# Nanobody design against a winged helix-turn-helix transcriptional regulator from Eubacteriales

Target sequence: MRKRQTLMRAIGRARRAWDNHVKHVTLIEGIPDSYRTVLMFLLRHPGSTQRNIAEFAGITTSAVNQVVKNMQEESYVVKETDPVDKRNCKLHLTEKGTVIATEVFNKLDASDDAITTHFGAEKEAELIALLDELTEYIQEELL

Starting nanobody (numbered sequentially, not by an antibody scheme): QVQLQESGGGLVQPGGSLRLSCAASGTDDGLKFAGWYRQAPGKERELVASILYQGFTKYAESVEGRFTISRDNVKNTLYLQMNSLKPEDTAMYYCRDMFSGSWGQGTQVTVSS

Co-folded model of the target and the binder:
């Protein structure tokens, strides 16, 4: 049942569509969707801590710890012990983790390229600029 | 912003070799995840080879065993060694920094007798 069309409702629909697409890509690669954030973050930021991942993902360190534990058991990630402070374990993708992370990355990157091709670079840049302006207004003015 | 400059393209006979280079500037991180793409007239652009910072590489099936991707982290330069070139390898070749999404301008490779 549709309600009044607002800017934020339209953004919400687009975001949910993208999230469903991302979940579908992860599912096809044969891994839980919960692993995706850890895979993508560590692909870009090897040697990050669970706290770094939690802050990025906007979830608790406890939730990240459970996902990492499962991924470790399945040989997707390894912990590097910090010789100074063992509570600051650094995380790295294994070779198995790297293979699956690059496959997911490539599929999502191809999806991004398809969106750019559909809209054209000029229209896409204009939309991004408007979304940036909206974000700044919300953060700076609406408090 | 990452800026990428390809070089090394040209005209070569079948069975010949070429080495493409891609110099990166405007980044502190260098080419952490990078690849070579190609686009033949009337076809979609395709990934030819990619390399990740720890040395993990992938190749398109059509070039495996003939092409070798490599990276010089000191010079911040990506390479593609192309051996045993075939007419179907004729295309515009592009360097890409995968993490930033930046593209080079392209360098033409033509394999013709």
């Amino acid at each position: 049942m549709r309600k009044r069309q607002t800017l934020m409702r339209a953004i919400g629909r687009a975001r949910r569509a993208w999230d469903n697409h991302v979940k579908h890509v992860t599912l096809i690669e044969g891994i839980p969707d919960s692993y995706r954030t850890v895979l993508m973050f560590l692909l870009r930021h090897p040697g990050s801590t669970q706290r770094n991942i939690a802050e990025f993902a906007g979830i608790t360190t406890s939730a990240v710890n459970q996902v990492v534990k499962n991924m470790q058991e399945e040989s997707y990630v390894v912990k590097e012990t910090d010789p100074v402070d063992k509570r600051n374990c650094k995380l790295h993708l294994t070779e198995k983790g790297t293979v699956i992370a690059t496959e997911v990355f490539n599929k999502l990157d191809a999806s991004d390229d398809a969106i750019t091709t559909h809209f054209g670079a000029e229209k896409e840049a204009e939309l991004i600029a408007l979304l940036d302006e909206l974000t700044e207004y919300i953060q700076e003015e609406l408090l | 912003q990452v800026q990428l400059q390809e070089s090394g393209g040209g005209l070569v006979q079948p069975g010949g070799s070429l080495r493409l280079s891609c110099a990166a500037s405007g980044t502190d991180d260098g080419l952490k995840f990078a690849g070579w793409y190609r686009q033949a007239p009337g076809k979609e652009r395709e990934l030819v080879a990619s390399i990740l910072y720890q040395g993990f590489t992938k190749y398109a099936e059509s070039v495996e065993g003939r092409f070798t991707i490599s990276r010089d982290n000191v010079k911040n330069t990506l390479y593609l060694q192309m051996n045993s070139l075939k007419p179907e390898d004729t295309a515009m070749y592009y360097c890409r920094d995968m993490f930033s999404g930046s593209w080079g301008q392209g360098t033409q490779v033509t394999v013709s007798s």

All structures and binding outcomes here are computed predictions, with no measurements behind them.

## Round 1: K32Q

The mutation is K32Q, in CDR1. Predicted outcome: essentially no change in affinity. Neither lysine nor glutamine makes a steady contact with the target, so the positive charge seems to matter little here. The starting design stays in place.

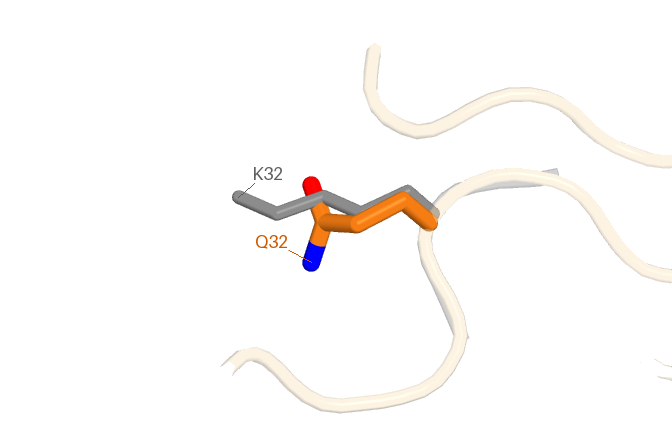
K32Q has no target residue near enough to draw; close-ups show the old side chain in gray, the new one in orange and target residues in blue. The close-ups each come from a single predicted structure, whose polar contacts are dashed; the description keeps to bonds found in a majority of the models.

## Round 2: F33L

All told, the F33L variant is predicted to bind the target much more weakly. Phe33 in CDR1 rests against the target's helical residues Thr102 and Phe105, but with leucine the nanobody has no reliable placement. Leucine is still hydrophobic, which suggests that this patch needs the broad face of a ring. Phe33 stays.

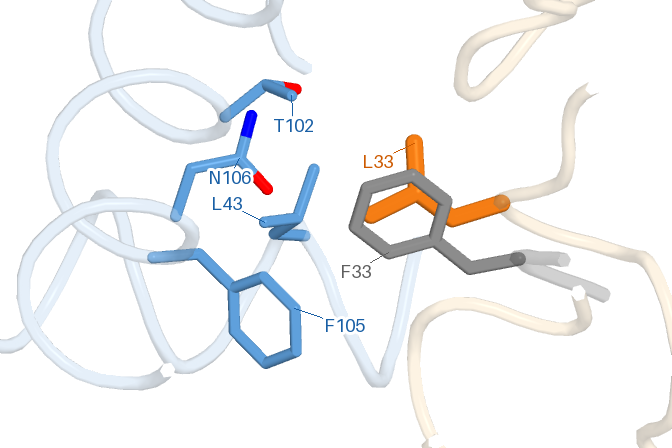
F33L, with target Leu43, Thr102, Phe105 and Asn106.

## Round 3: Q54N

According to the prediction, Q54N makes the binder better at holding the target. This CDR2 side chain keeps its amide and loses a methylene. Both versions only graze target Thr98, so the contacts do not explain the gain. The Asn54 variant becomes the best design so far.

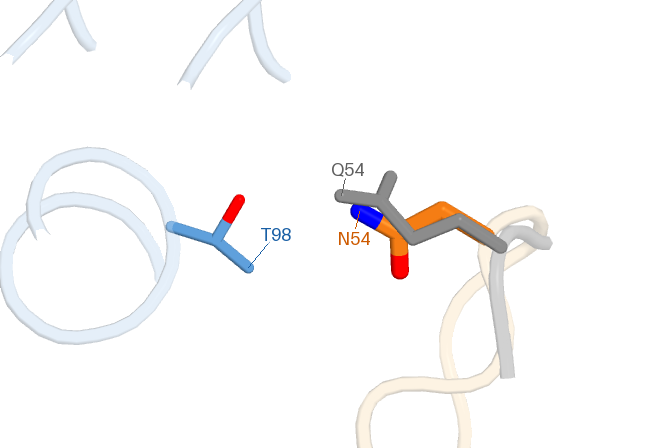
Q54N, with target Thr98.

## Round 4: Y53L

Next comes Y53L, which is predicted to hurt binding badly. In the best design so far, Tyr53 of CDR2 hydrogen-bonds to the backbone of target Leu42 and Leu43, and lies against Leu43 and the loop residue Pro46. Leucine has neither a hydroxyl nor a ring, probably why no dependable complex emerges. It is dropped.

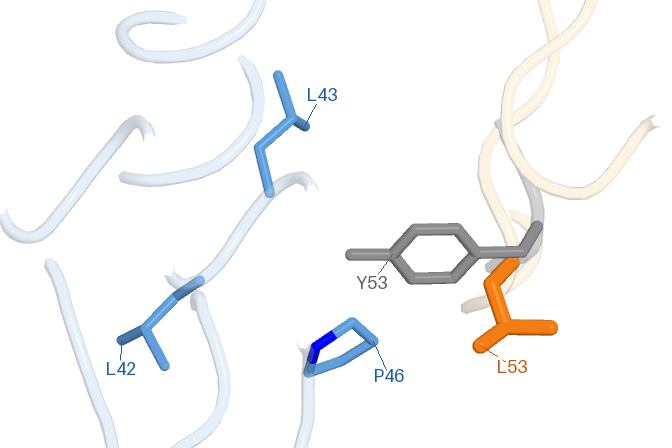
Y53L, with target Leu42, Leu43 and Pro46.

## Round 5: N54M

The mutation is N54M. Predicted outcome: a large loss of affinity. Methionine brushes target Thr98 just as asparagine does, but the binder's neighboring Tyr53 loses its hydrogen bonds to the backbone of target Leu42 and Leu43. The longer, nonpolar side chain may unsettle CDR2. Asn54 is retained.

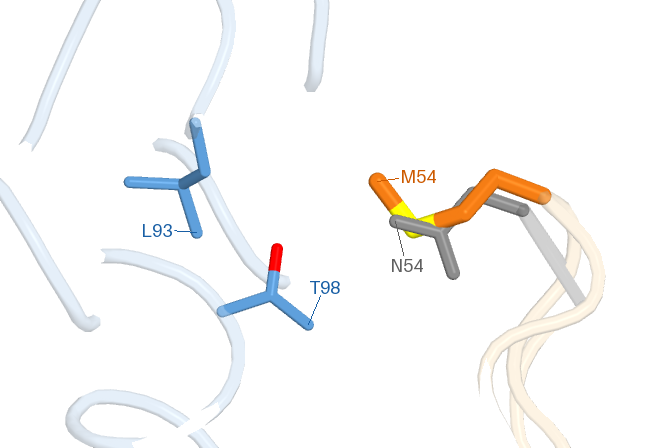
N54M, with target Leu93 and Thr98.

## Round 6: L52R

All told, the L52R variant is expected to bind far more weakly. Leu52 in CDR2 makes a hydrophobic contact with target Leu43, while the arginine variant finds no convincing binding position. A long, charged side chain is probably hard to accommodate against this nonpolar spot. Leu52 stays.

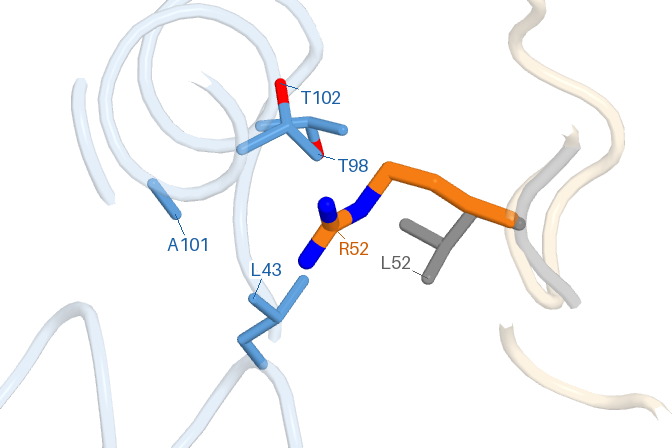
L52R, overlaid on the earlier design's pose, with target Leu43, Thr98, Ala101 and Thr102.

## Round 7: F33G

According to the prediction, F33G makes the binder much worse at holding the target. Glycine removes the side chain that covers target Thr102 and Phe105, and the docking becomes uncertain. As with leucine, the missing ring is the likely cause, and the mutation is discarded.

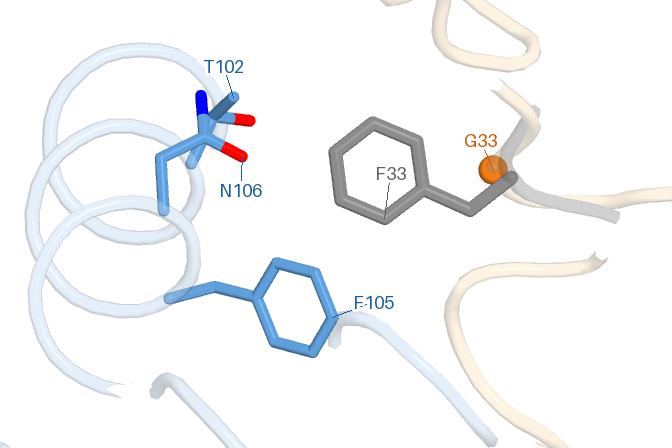
F33G, with target Thr102, Phe105 and Asn106.

## Round 8: R96D

Consider R96D, which sharply weakens predicted binding. Arg96 in CDR3 forms a salt bridge with target Asp109. Aspartate reverses the charge, presumably turning attraction into repulsion, and the complex cannot be modelled with confidence. Arg96 remains.

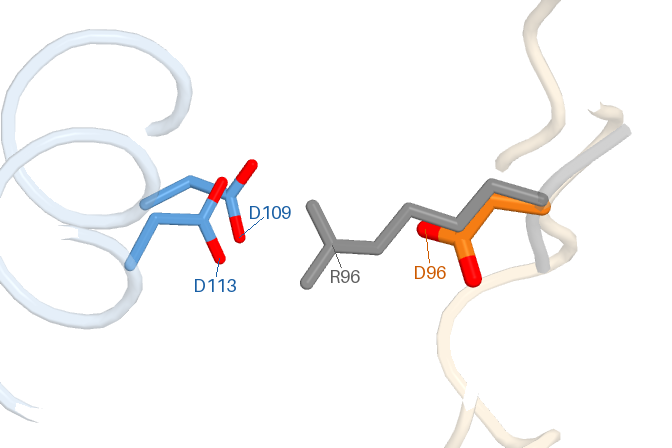
R96D, overlaid on the earlier design's pose, with target Asp109 and Asp113.

## Round 9: M98F

The mutation is M98F. Predicted outcome: a steep drop in affinity. Met98 in CDR3 leans on target Phe105, whereas phenylalanine leaves the nanobody without a trustworthy pose. Aromatic rings often pair well, but a rigid ring may not fit where flexible methionine does. Met98 is kept.

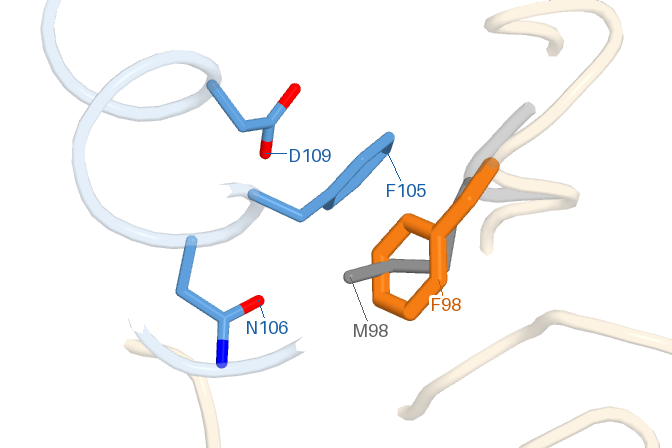
M98F, overlaid on the earlier design's pose, with target Phe105, Asn106 and Asp109.

## Round 10: Y53R

All told, the Y53R variant binds much more weakly in the model, and its placement is unreliable. Arginine can donate hydrogen bonds, but it probably cannot reproduce the way tyrosine reaches the target backbone while lying against Leu43 and Pro46. The binder keeps Tyr53.

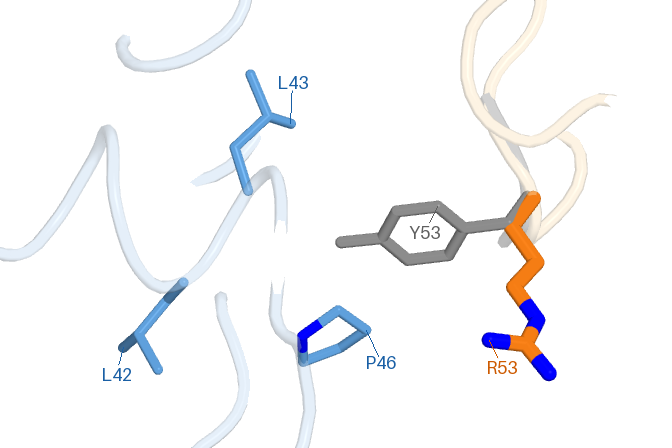
Y53R, overlaid on the earlier design's pose, with target Leu42, Leu43 and Pro46.

## Round 11: R96E

According to the prediction, R96E leaves the binder far worse at holding the target. Glutamate reaches farther than aspartate but likewise cannot replace the salt bridge to target Asp109, and no clear binding mode appears. The negative charge they share is the likely problem. The mutation is set aside.

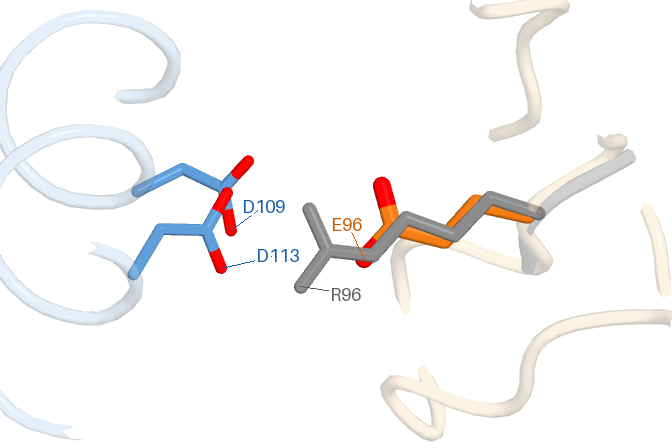
R96E, overlaid on the earlier design's pose, with target Asp109 and Asp113.

## Round 12: F33Y

Next comes F33Y, which is predicted to help binding. Tyrosine preserves the ring's contact with target Thr102 and Phe105 and adds a hydrogen bond to target Asn106. The gain plausibly comes from the hydroxyl finding a polar partner at no cost to the packing. Tyr33 joins Asn54 in the best design so far.

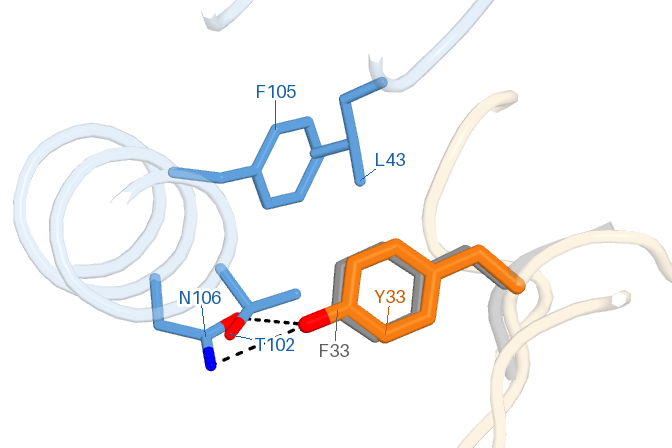
F33Y, with target Leu43, Thr102, Phe105 and Asn106.

## Round 13: L52F

The mutation is L52F. Predicted outcome: a large loss of affinity. Phenylalanine keeps the contact with target Leu43 and also reaches Thr98, to which the binder's Asn54 now hydrogen-bonds. However, the binder's Tyr53 loses its hydrogen bond to the backbone of target Leu43. The extra bulk may shift CDR2, trading an important interaction for less useful ones. Leu52 stays.

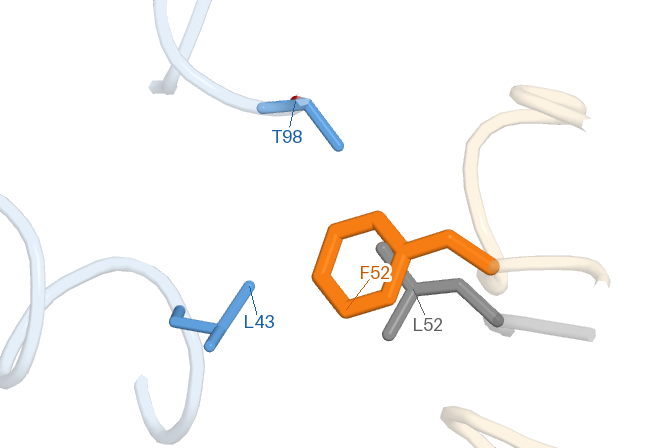
L52F, with target Leu43 and Thr98.

## Round 14: R96K

All told, the R96K variant is predicted to bind the target more strongly. In the best design so far, Arg96 forms salt bridges with target Asp109 and Asp113, and lysine keeps the same partners. Its smaller charged group may fit better, though the contacts alone do not show why. Lys96 is carried forward with Tyr33 and Asn54.

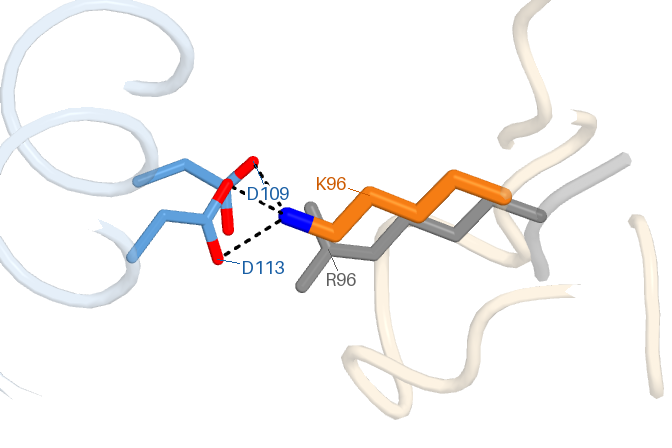
R96K, with target Asp109 and Asp113.

## Round 15: M98N

According to the prediction, M98N makes the binder worse at holding the target. Asparagine still touches target Phe105, but a short polar amide is probably a poorer partner for that ring than methionine's nonpolar chain. Together with M98F, this suggests that both shape and hydrophobicity matter. Met98 remains.

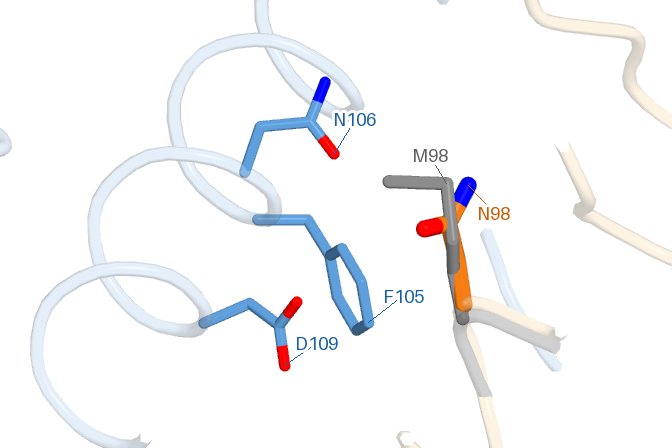
M98N, with target Phe105, Asn106 and Asp109.

## Round 16: F99I

Consider F99I, which is expected to hurt binding severely. Phe99 in CDR3 nestles against target Leu43, Arg44 and Phe105, and its backbone hydrogen-bonds to Arg44. With isoleucine, the model cannot place the nanobody reliably. A short, branched side chain probably cannot span these residues, and Phe99 is kept.

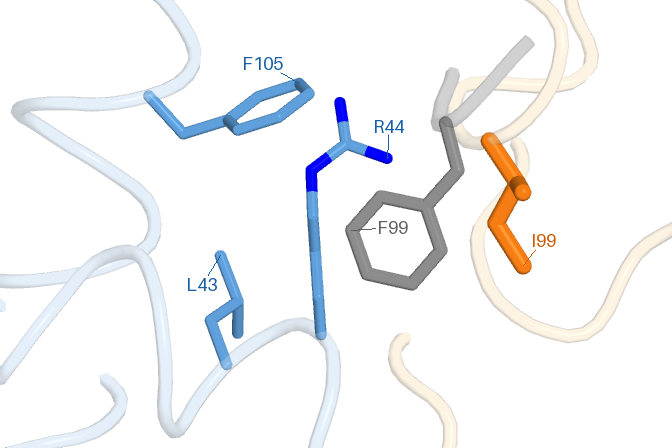
F99I, overlaid on the earlier design's pose, with target Leu43, Arg44 and Phe105.

## Round 17: F99M

The mutation is F99M. Predicted outcome: a loss of affinity. Methionine retains the packing on target Leu43 and Arg44 and the backbone hydrogen bond, but loses contact with Phe105. A new hydrogen bond from the binder's Lys32 to the backbone of target Arg44 apparently does not compensate. Methionine's reach may explain why it costs less than isoleucine, but Phe99 stays.

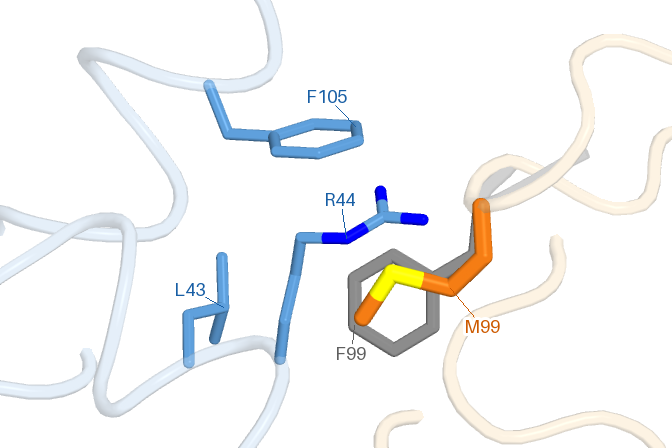
F99M, with target Leu43, Arg44 and Phe105.

## Final design

The best design overall comes from round 14 and carries F33Y, Q54N and R96K. It is predicted to bind far better than the starting nanobody, and its interface is modelled with confidence.

Final sequence: QVQLQESGGGLVQPGGSLRLSCAASGTDDGLKYAGWYRQAPGKERELVASILYNGFTKYAESVEGRFTISRDNVKNTLYLQMNSLKPEDTAMYYCKDMFSGSWGQGTQVTVSS

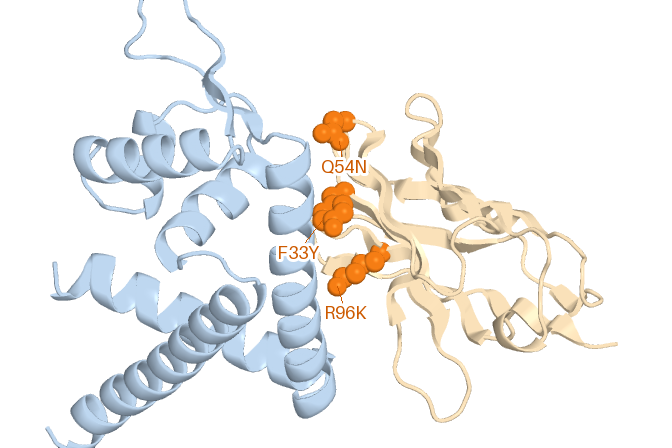
The final complex, with the target in pale blue, the binder in pale orange and side chains that differ from the start as orange spheres.

## What this target wants from a binder

The predictions favor closely fitted hydrophobic side chains against the target's helical surface around Leu43 and Phe105. On the binder, Tyr33 covers target Thr102 and Phe105 while hydrogen-bonding to Asn106, and Phe99 spans target Leu43, Arg44 and Phe105. Tyr53 combines ring packing with a hydrogen bond to the backbone of target Leu43. Between these aromatics, the binder does best with leucine at 52 and methionine at 98.

Binder position 96 calls for a positive charge facing target Asp109 and Asp113, with lysine favored over arginine. At the edge, asparagine is the preferred residue of those tried at 54. The binder's Phe56 packs against target Thr98, Val99 and Thr102, and its Lys58 pairs with target Glu103, but neither is tested by mutation.

The predictions argue against removing the binder's rings at 33, 53 or 99, placing an acid at 96, using phenylalanine at 52 or 98, or putting arginine at 52 or asparagine at 98. They also disfavor changes at 52 or 54 that cost Tyr53 its hold on the target backbone, even when new contacts appear elsewhere.